Engineer: The target is a HEAT repeat domain-containing protein from Acinetobacter. Its site combines a helix near the N terminus, a following loop, and a surface of later helices rich in aromatic and charged side chains.

The target sequence is: MRNLLNKVKKLFGFKSMSQKMEQGNPYLKIDESKTTQEQCERLLLLEHEDHIEIIWDLQMRKDPYAIPYIKRAIFLKPHLAYLTSEEDSTYFKRCLWVLQEIGTVEAINLIEEYTHSDKEELAEQARYRIYRINGGT

The starting design, a 90-residue minibinder, is: SYMVRKEMKKVEKVGEENAGNPAAQELVRISAEAYSIFEKAGRFNDEVEKKLEIIADLLYEYFKEGKISEEVFDIVLNFVLALINEYLYP

Co-folded model of the target and the binder:
């Protein structure tokens, strides 16, 4: 991995500082033009295709404000027409990563509750998430 | 993963738009190979990493030599970054 990351760093050498800020890894930075509340409210809207990007943004913010919104967003997946059922496991994984990175007792308790979900893909992802949180590899 | 697939679709589109460019076609082909390995394994692995190292080297050399546009460079780089994120947040 270190060799790959060094090669990627060299590629950013072709970018100006402004381009580096615009191009940078879009999944590892927040949209500073929006508040956590604005991202959370947008997460629950159906008429766009940015849900996964918003979930990554909320993961990077680590703001407990997002917890009730992630709770709702987990069950919103069937209503997101642009996503297929094959994407359920990945969608649930992204939502559970937000809870893990928030890391409060409330957030971790929600992950533990999801290990018993009737939605098998959610339950599988929650069990894996707890395994990783407990130091599993 | 949805994001890896979304970025791969952009790579495919830029490949179609650059059908007459052998450097762009090589990058698109190796990207598709990395994507296929990732999807089949269901996770980031050493084979994916090796493909990404090749892509990164070719991006550097082809862009430096003026053989690919900034658009081709940026789209393929975003695909590389999407796969690296699967390593970071499994």
């Amino acid at each position: 991995m270190r060799n790959l990351l060094n090669k990627v760093k060299k590629l950013f050498g072709f970018k100006s500082m402004s381009q580096k800020m615009e191009q940078g890894n879009p999944y590892l930075k927040i949209d500073e033009s929006k508040t956590t509340q604005e991202q959370c409210e947008r997460l629950l809207l159906l008429e766009h295709e940015d849900h996964i990007e918003i979930i990554w943004d909320l993961q990077m913010r680590k703001d407990p404000y997002a917890i009730p919104y992630i709770k709702r967003a987990i069950f919103l997946k069937p209503h997101l027409a642009y996503l297929t059922s094959e994407e359920d496991s990945t969608y649930f994984k992204r939502c559970l990563w937000v809870l893990q990175e928030i890391g409060t007792v409330e957030a971790i308790n929600l992950i533990e509750e999801y290990t018993h979900s009737d939605k098998e893909e959610l339950a599988e992802q929650a069990r894996y998430r707890i395994y990783r949180i407990n130091g599993g590899t | 993963s949805y994001m890896v697939r979304k970025e791969m679709k952009k790579v495919e589109k830029v490949g179609e738009e650059n059908a007459g460019n052998p450097a762009a076609q090589e990058l698109v082909r190796i990207s598709a190979e990395a994507y296929s390995i990732f999807e089949k394994a269901g996770r980031f692995n050493d084979e994916v990493e090796k493909k990404l190292e090749i892509i990164a080297d070719l991006l550097y050399e082809y862009f430096k030599e003026g053989k690919i546009s900034e658009e081709v460079f940026d789209i393929v780089l975003n695909f590389v970054l999407a796969l690296i994120n699967e390593y970071l947040y499994p």

How do they fit together?

Analyst: Every structure and outcome here is computed rather than measured, with each effect inferred by comparing predicted interfaces. Binder helix 3 lies along the target's N-terminal helix, from Met1 to Phe14. Helix 1 meets target Tyr27, Ile52, Glu53 and Glu87, while helix 4 and the tail reach from the target's N-terminal helix past Tyr27 to Trp56 and Trp97.

Engineer: The first mutant has lysine in place of Glu49, arginine in place of Leu59 and alanine in place of Pro90. How does it fare?

Analyst: It is predicted to be damaging. In helix 3, Lys49 loses the hydrogen bond to the backbone of target Met1, Arg59 leaves target Leu11, and three nearby binder residues lose target Phe14. Ala90 keeps the tail's backbone hydrogen bonds, so the trouble probably lies in helix 3, where a charge replaces hydrophobic packing.

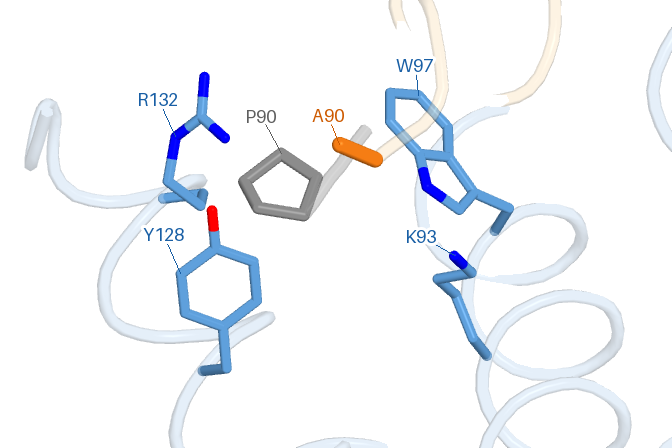
Alanine in place of Pro90, with the old side chain gray, the new one orange, and target Lys93, Trp97, Tyr128 and Arg132 blue. Each close-up shows one of several predicted models, with close polar atoms joined by dashes; the text follows the consensus of the predictions, so the two can differ.

Engineer: What about alanine in place of Leu52, arginine in place of Lys64 and valine in place of Leu77?

Analyst: Predicted affinity is about the same. In helix 3, Ala52 still touches target Leu4 and Arg64 still meets target Phe14. Position 77 in helix 4 only grazes the target before and after, so there may be little to lose. The start remains the best design so far.

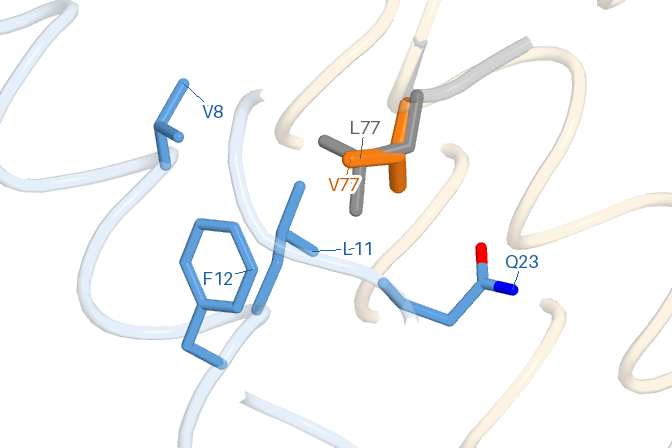
Valine in place of Leu77, beside target Val8, Leu11 and Phe12.

Engineer: And glutamine in place of Glu7, tyrosine in place of Glu49 and glycine in place of Ala56?

Analyst: These are predicted to be tolerated, without a gain. Gln7 in helix 1 keeps the hydrogen bond to target Tyr27. Tyr49 loses its hydrogen bond but lies against target Met1 and Leu4, while Gly56, lacking a side chain, gives up target Lys7. Gains and losses may cancel.

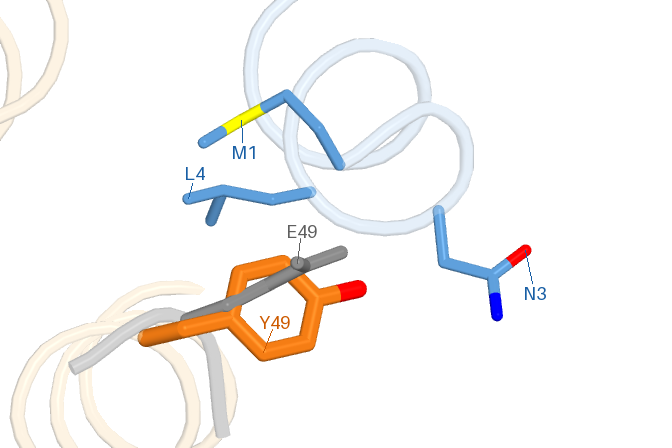
Tyrosine in place of Glu49, beside target Met1, Asn3 and Leu4.

Engineer: Next is lysine in place of Glu49, methionine in place of Leu52 and methionine in place of Tyr89.

Analyst: Predicted affinity is far lower. Tyr89, in the binder's tail, nestles among target Leu28, Trp56, Met60 and Trp97. Methionine reaches only the tryptophans and loses the backbone hydrogen bond to target Arg94. Lys49 also drops a hydrogen bond, while Met52 stays on target Leu4. The missing ring is a plausible cause, but this mutant does not isolate it.

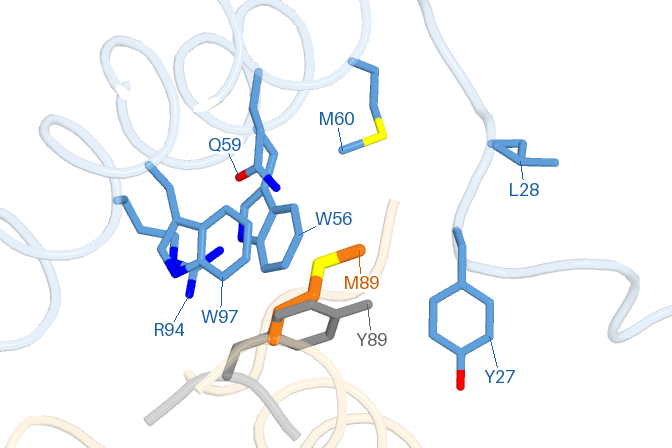
Methionine in place of Tyr89, among target Leu28, Trp56, Met60 and Trp97.

Engineer: What does histidine in place of Tyr89 do alone?

Analyst: That substitution is predicted to be damaging. Histidine keeps both target tryptophans and hydrogen-bonds to target Gln59, but loses Leu28, Met60 and the backbone bond to Trp97. Binder Asn85 also loses its bond to target Asn25. A smaller, more polar ring seems to fill this hydrophobic pocket less well.

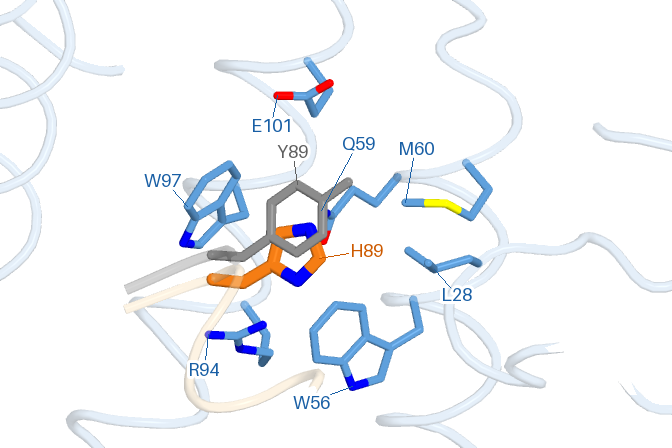
Histidine in place of Tyr89, among target Leu28, Trp56, Gln59, Met60 and Trp97.

Engineer: And lysine in place of Tyr87?

Analyst: Predicted affinity is essentially unchanged. At the end of helix 4, either side chain rests against target Met1. The hydrocarbon part of lysine can apparently stand in for the ring here.

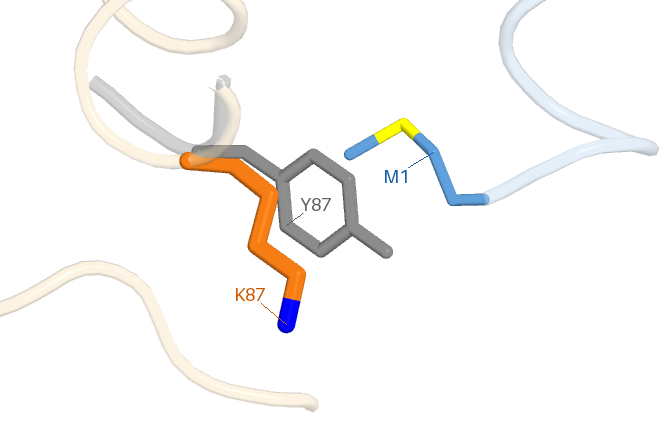
Lysine in place of Tyr87, beside target Met1.

Engineer: How about glutamate in place of Tyr60?

Analyst: It is predicted to be tolerated. The tyrosine in helix 3 covers target Lys10, Leu11 and Phe14. Glutamate gives up Leu11 but forms a salt bridge with Lys10, and binder Leu77 now meets Leu11, which may compensate.

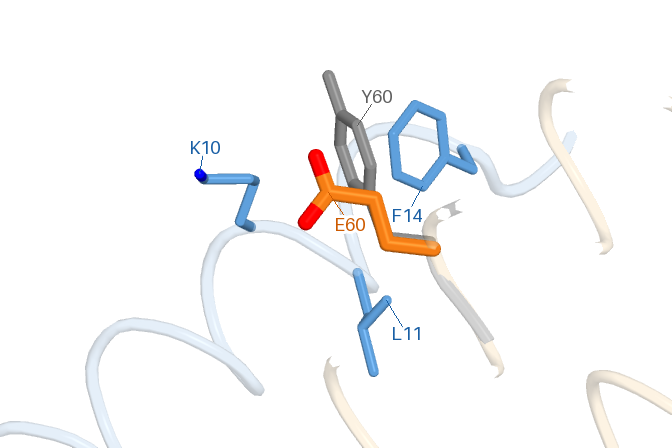
Glutamate in place of Tyr60, beside target Lys10, Leu11 and Phe14.

Engineer: Take asparagine in place of Tyr2, aspartate in place of Ala56 and histidine in place of Glu70.

Analyst: Together they are predicted to be severely damaging. Asn2 in helix 1 hydrogen-bonds to target Glu87 but loses the ring's contacts with target Tyr82 and Leu83. Asp56 leaves target Lys7, and His70 loses target Lys15 and Gln19. The whole binder shifts, and its Phe44 and Glu49 release target Met1, so blame cannot be assigned to one substitution.

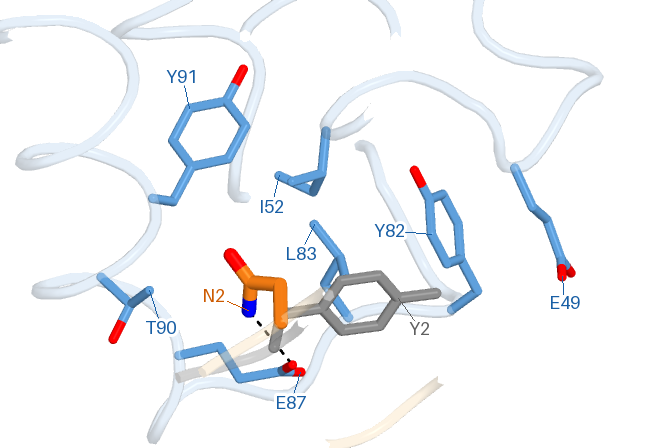
Asparagine in place of Tyr2, among target Ile52, Tyr82, Leu83, Glu87 and Thr90.

Engineer: What happens with leucine in place of Phe44?

Analyst: Predicted affinity stays level. This binder loop position touches target Met1 with either side chain, suggesting that an aliphatic group serves as well as an aromatic one against the flexible methionine.

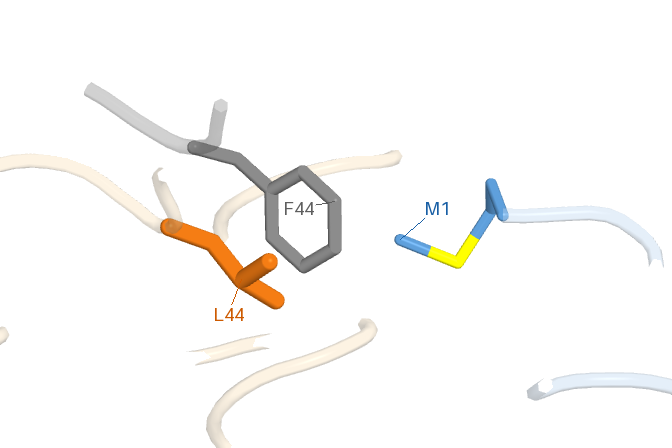
Leucine in place of Phe44, beside target Met1.

Engineer: And lysine in place of Arg5, isoleucine in place of Tyr89 and phenylalanine in place of Pro90?

Analyst: This mutant has much lower predicted affinity. Lys5 loses helix 1's salt bridge to target Glu87. Ile89 sits against target Lys93, Arg94 and Trp97, abandoning Leu28, Trp56 and Met60. Phe90 only brushes the target and lacks proline's backbone hydrogen bonds. Any of these losses could contribute.

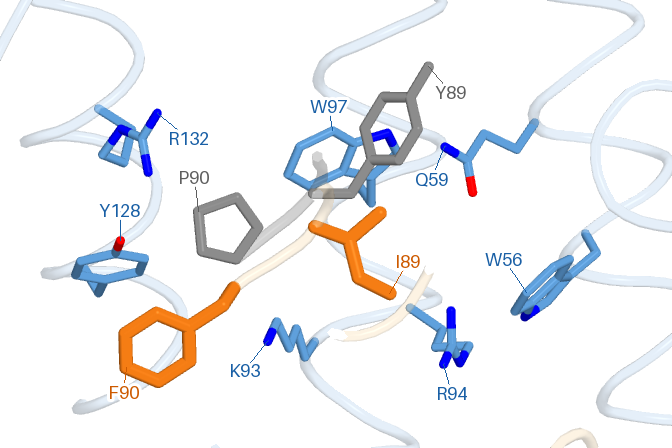
Isoleucine in place of Tyr89 and phenylalanine in place of Pro90, near target Trp56, Lys93, Arg94, Trp97 and Tyr128.

Engineer: What about aspartate in place of Glu70?

Analyst: The substitution is predicted to be tolerated. The shorter acid in helix 4 loses both the salt bridge to target Lys15 and the hydrogen bond to target Gln19. Those links apparently add little, perhaps because water competes for them.

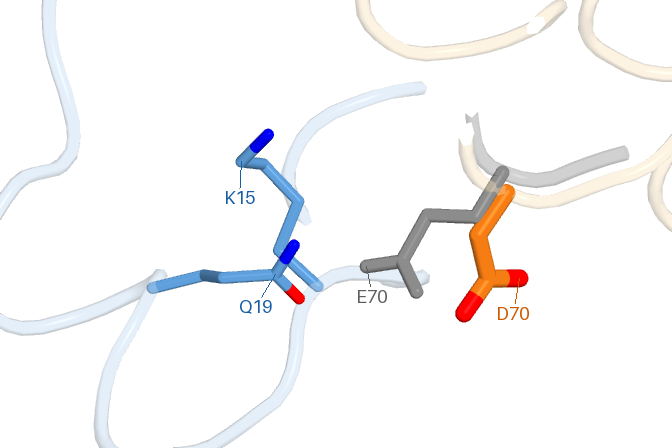
Aspartate in place of Glu70, with target Lys15 and Gln19.

Engineer: Next is methionine in place of Ile84, arginine in place of Asn85 and isoleucine in place of Tyr89.

Analyst: The combination is predicted to be highly damaging. In helix 4, Met84 adds contacts with target Val8 and Tyr27, but Arg85 loses target Asn25 and Tyr27. Ile89 again misses much of the tyrosine's pocket, as might be expected of a short, branched side chain. A new salt bridge from binder Glu86 to target Arg94 does not rescue the mutant.

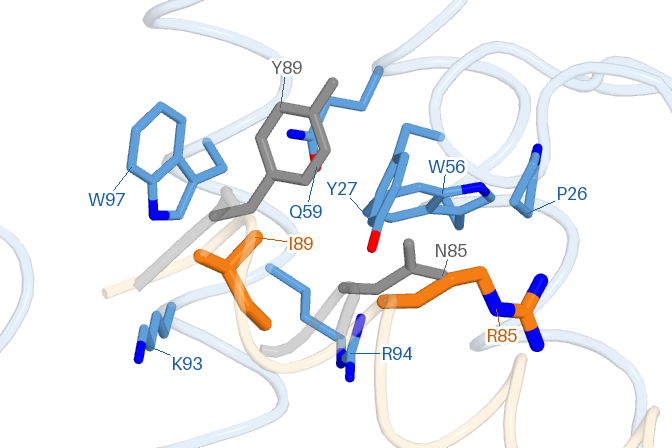
Isoleucine in place of Tyr89 and arginine in place of Asn85, near target Tyr27, Trp56, Arg94 and Trp97.

Engineer: And isoleucine in place of Phe63?

Analyst: There is no appreciable change in predicted affinity. Isoleucine preserves this helix 3 contact with target Phe14, so pairing two aromatic rings appears unnecessary.

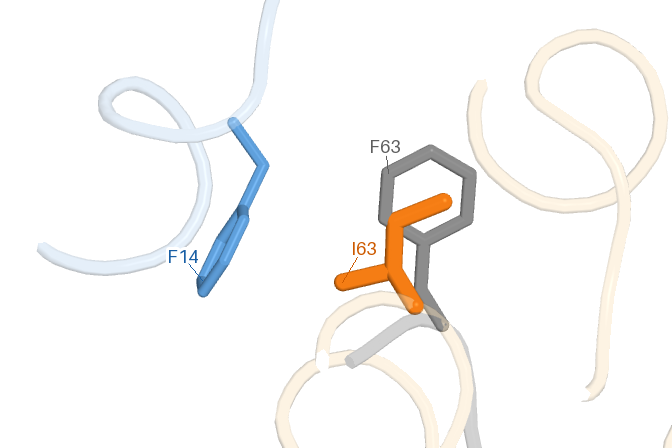
Isoleucine in place of Phe63, beside target Phe14.

Engineer: How about methionine in place of Phe63, lysine in place of Glu65 and proline in place of Asn85?

Analyst: Predicted affinity is far lower. Met63 retains target Phe14, and position 65 has no lasting contact either way. Pro85 loses the hydrogen bond to target Asn25 and the packing against Tyr27 and Trp56. Proline lacks a backbone amide hydrogen and may also distort helix 4, making it the likeliest cause.

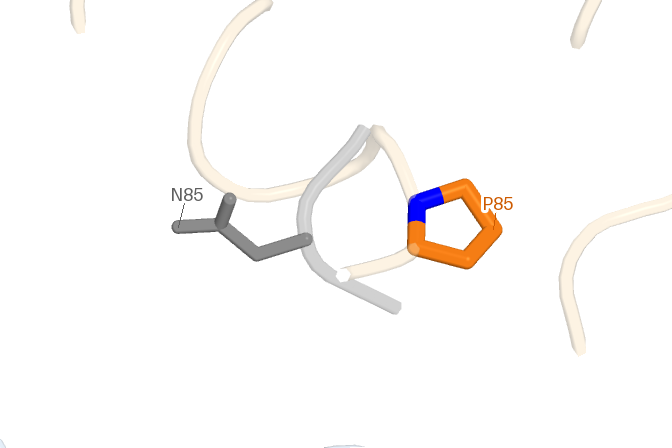
Proline in place of Asn85, with the old binder overlaid on the new pose and no target residue near enough to draw.

Engineer: What of serine in place of Leu52, glutamate in place of Tyr87 and valine in place of Tyr89?

Analyst: They are predicted to be strongly damaging. Binder Ser52 and Glu87 keep their partners, target Leu4 and Met1. Val89 touches only target Arg94 and Trp97, without the backbone hydrogen bonds, and binder Glu86 loses its salt bridge to target Lys93. An underfilled pocket would fit the other Tyr89 replacements. The start is still the best design so far.

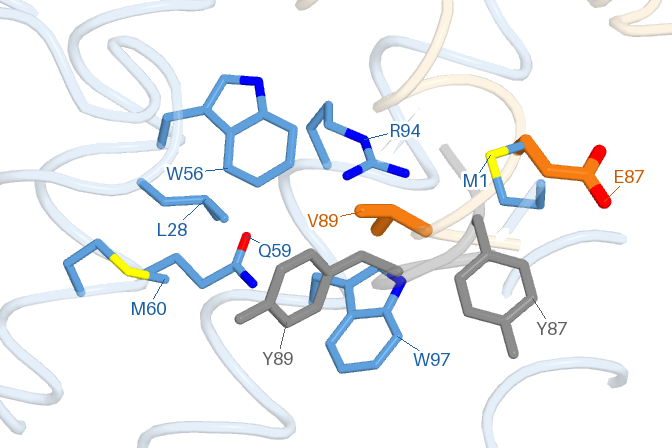
Valine in place of Tyr89 and glutamate in place of Tyr87, with target Met1, Trp56, Arg94 and Trp97.

Engineer: And alanine in place of Glu7?

Analyst: It is predicted to be advantageous, and this mutant becomes the best design so far. Alanine loses the hydrogen bond to target Tyr27 and scarcely reaches it, while binder Arg5 gains a bond to the backbone of target Tyr82. The contacts do not readily explain the gain, since that bond also appears in the tolerated mutant containing Gln7. A small side chain may simply suit the space beside Tyr27.

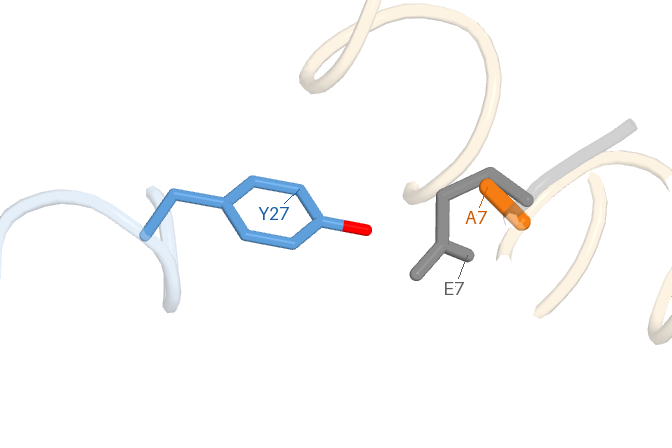
Alanine in place of Glu7, beside target Tyr27.

Engineer: With Ala7 kept, what about glutamine in place of Glu47, alanine in place of Phe63 and methionine in place of Asn78?

Analyst: Predicted affinity is higher, and all three are kept. Asn78 in helix 4 only skims target Pro26 and Tyr27, whereas methionine packs against both and adds a backbone hydrogen bond to Tyr27. Ala63 still touches target Phe14, and position 47 makes no persistent contact before or after. A flexible nonpolar chain against two rings plausibly explains the gain, though no mutant isolates it.

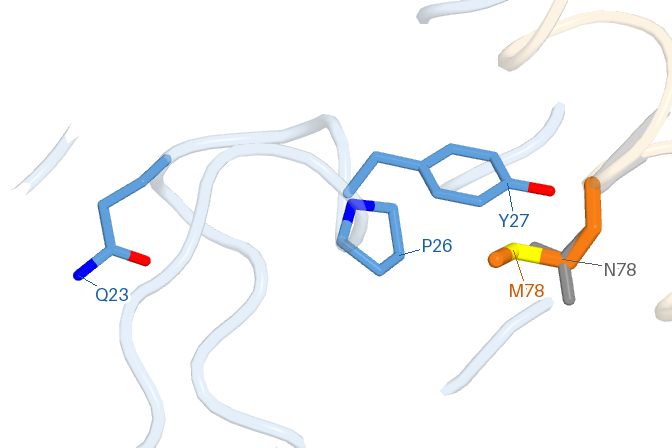
Methionine in place of Asn78, beside target Gln23, Pro26 and Tyr27.

Engineer: Which design is best overall?

Analyst: The one carrying Ala7, Gln47, Ala63 and Met78. Its predicted affinity is far higher than the start's, and its interface is modelled with confidence.

Its sequence is: SYMVRKAMKKVEKVGEENAGNPAAQELVRISAEAYSIFEKAGRFNDQVEKKLEIIADLLYEYAKEGKISEEVFDIVLMFVLALINEYLYP

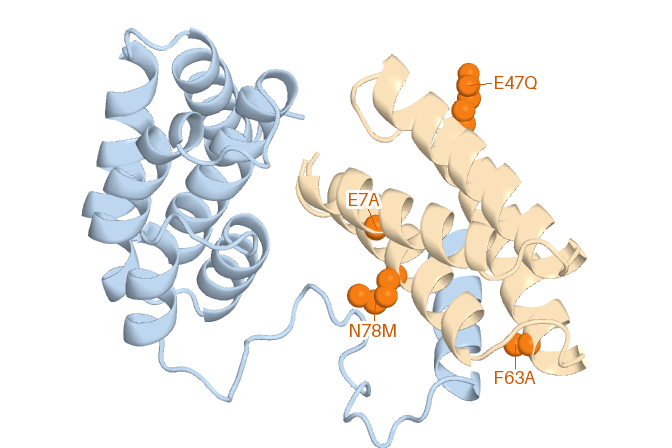
The final complex, with the target pale blue, the binder pale orange and the side chains that differ from the start as orange spheres.

Engineer: What does this target want from a binder?

Analyst: The predictions favor tyrosine at binder position 89, filling the pocket of target Leu28, Trp56 and Trp97. Every mutant replacing it has lower predicted affinity. Around target Asn25 to Tyr27, they favor a small alanine at 7 and, judging from combined substitutions, methionine at 78 and a hydrogen-bonding asparagine at 85. Mutants that disturb the binder's aromatic Tyr2, salt-bridging Arg5 or hydrophobic Leu59 also fare poorly, though none is changed alone.

Binder positions 44, 60, 63, 70 and 87 each accept an alternative side chain. The predictions argue against smaller or branched residues at 89 and, less certainly, against proline at 85 or charges at 56 and 59, where helix 3 lies against the target's N-terminal helix.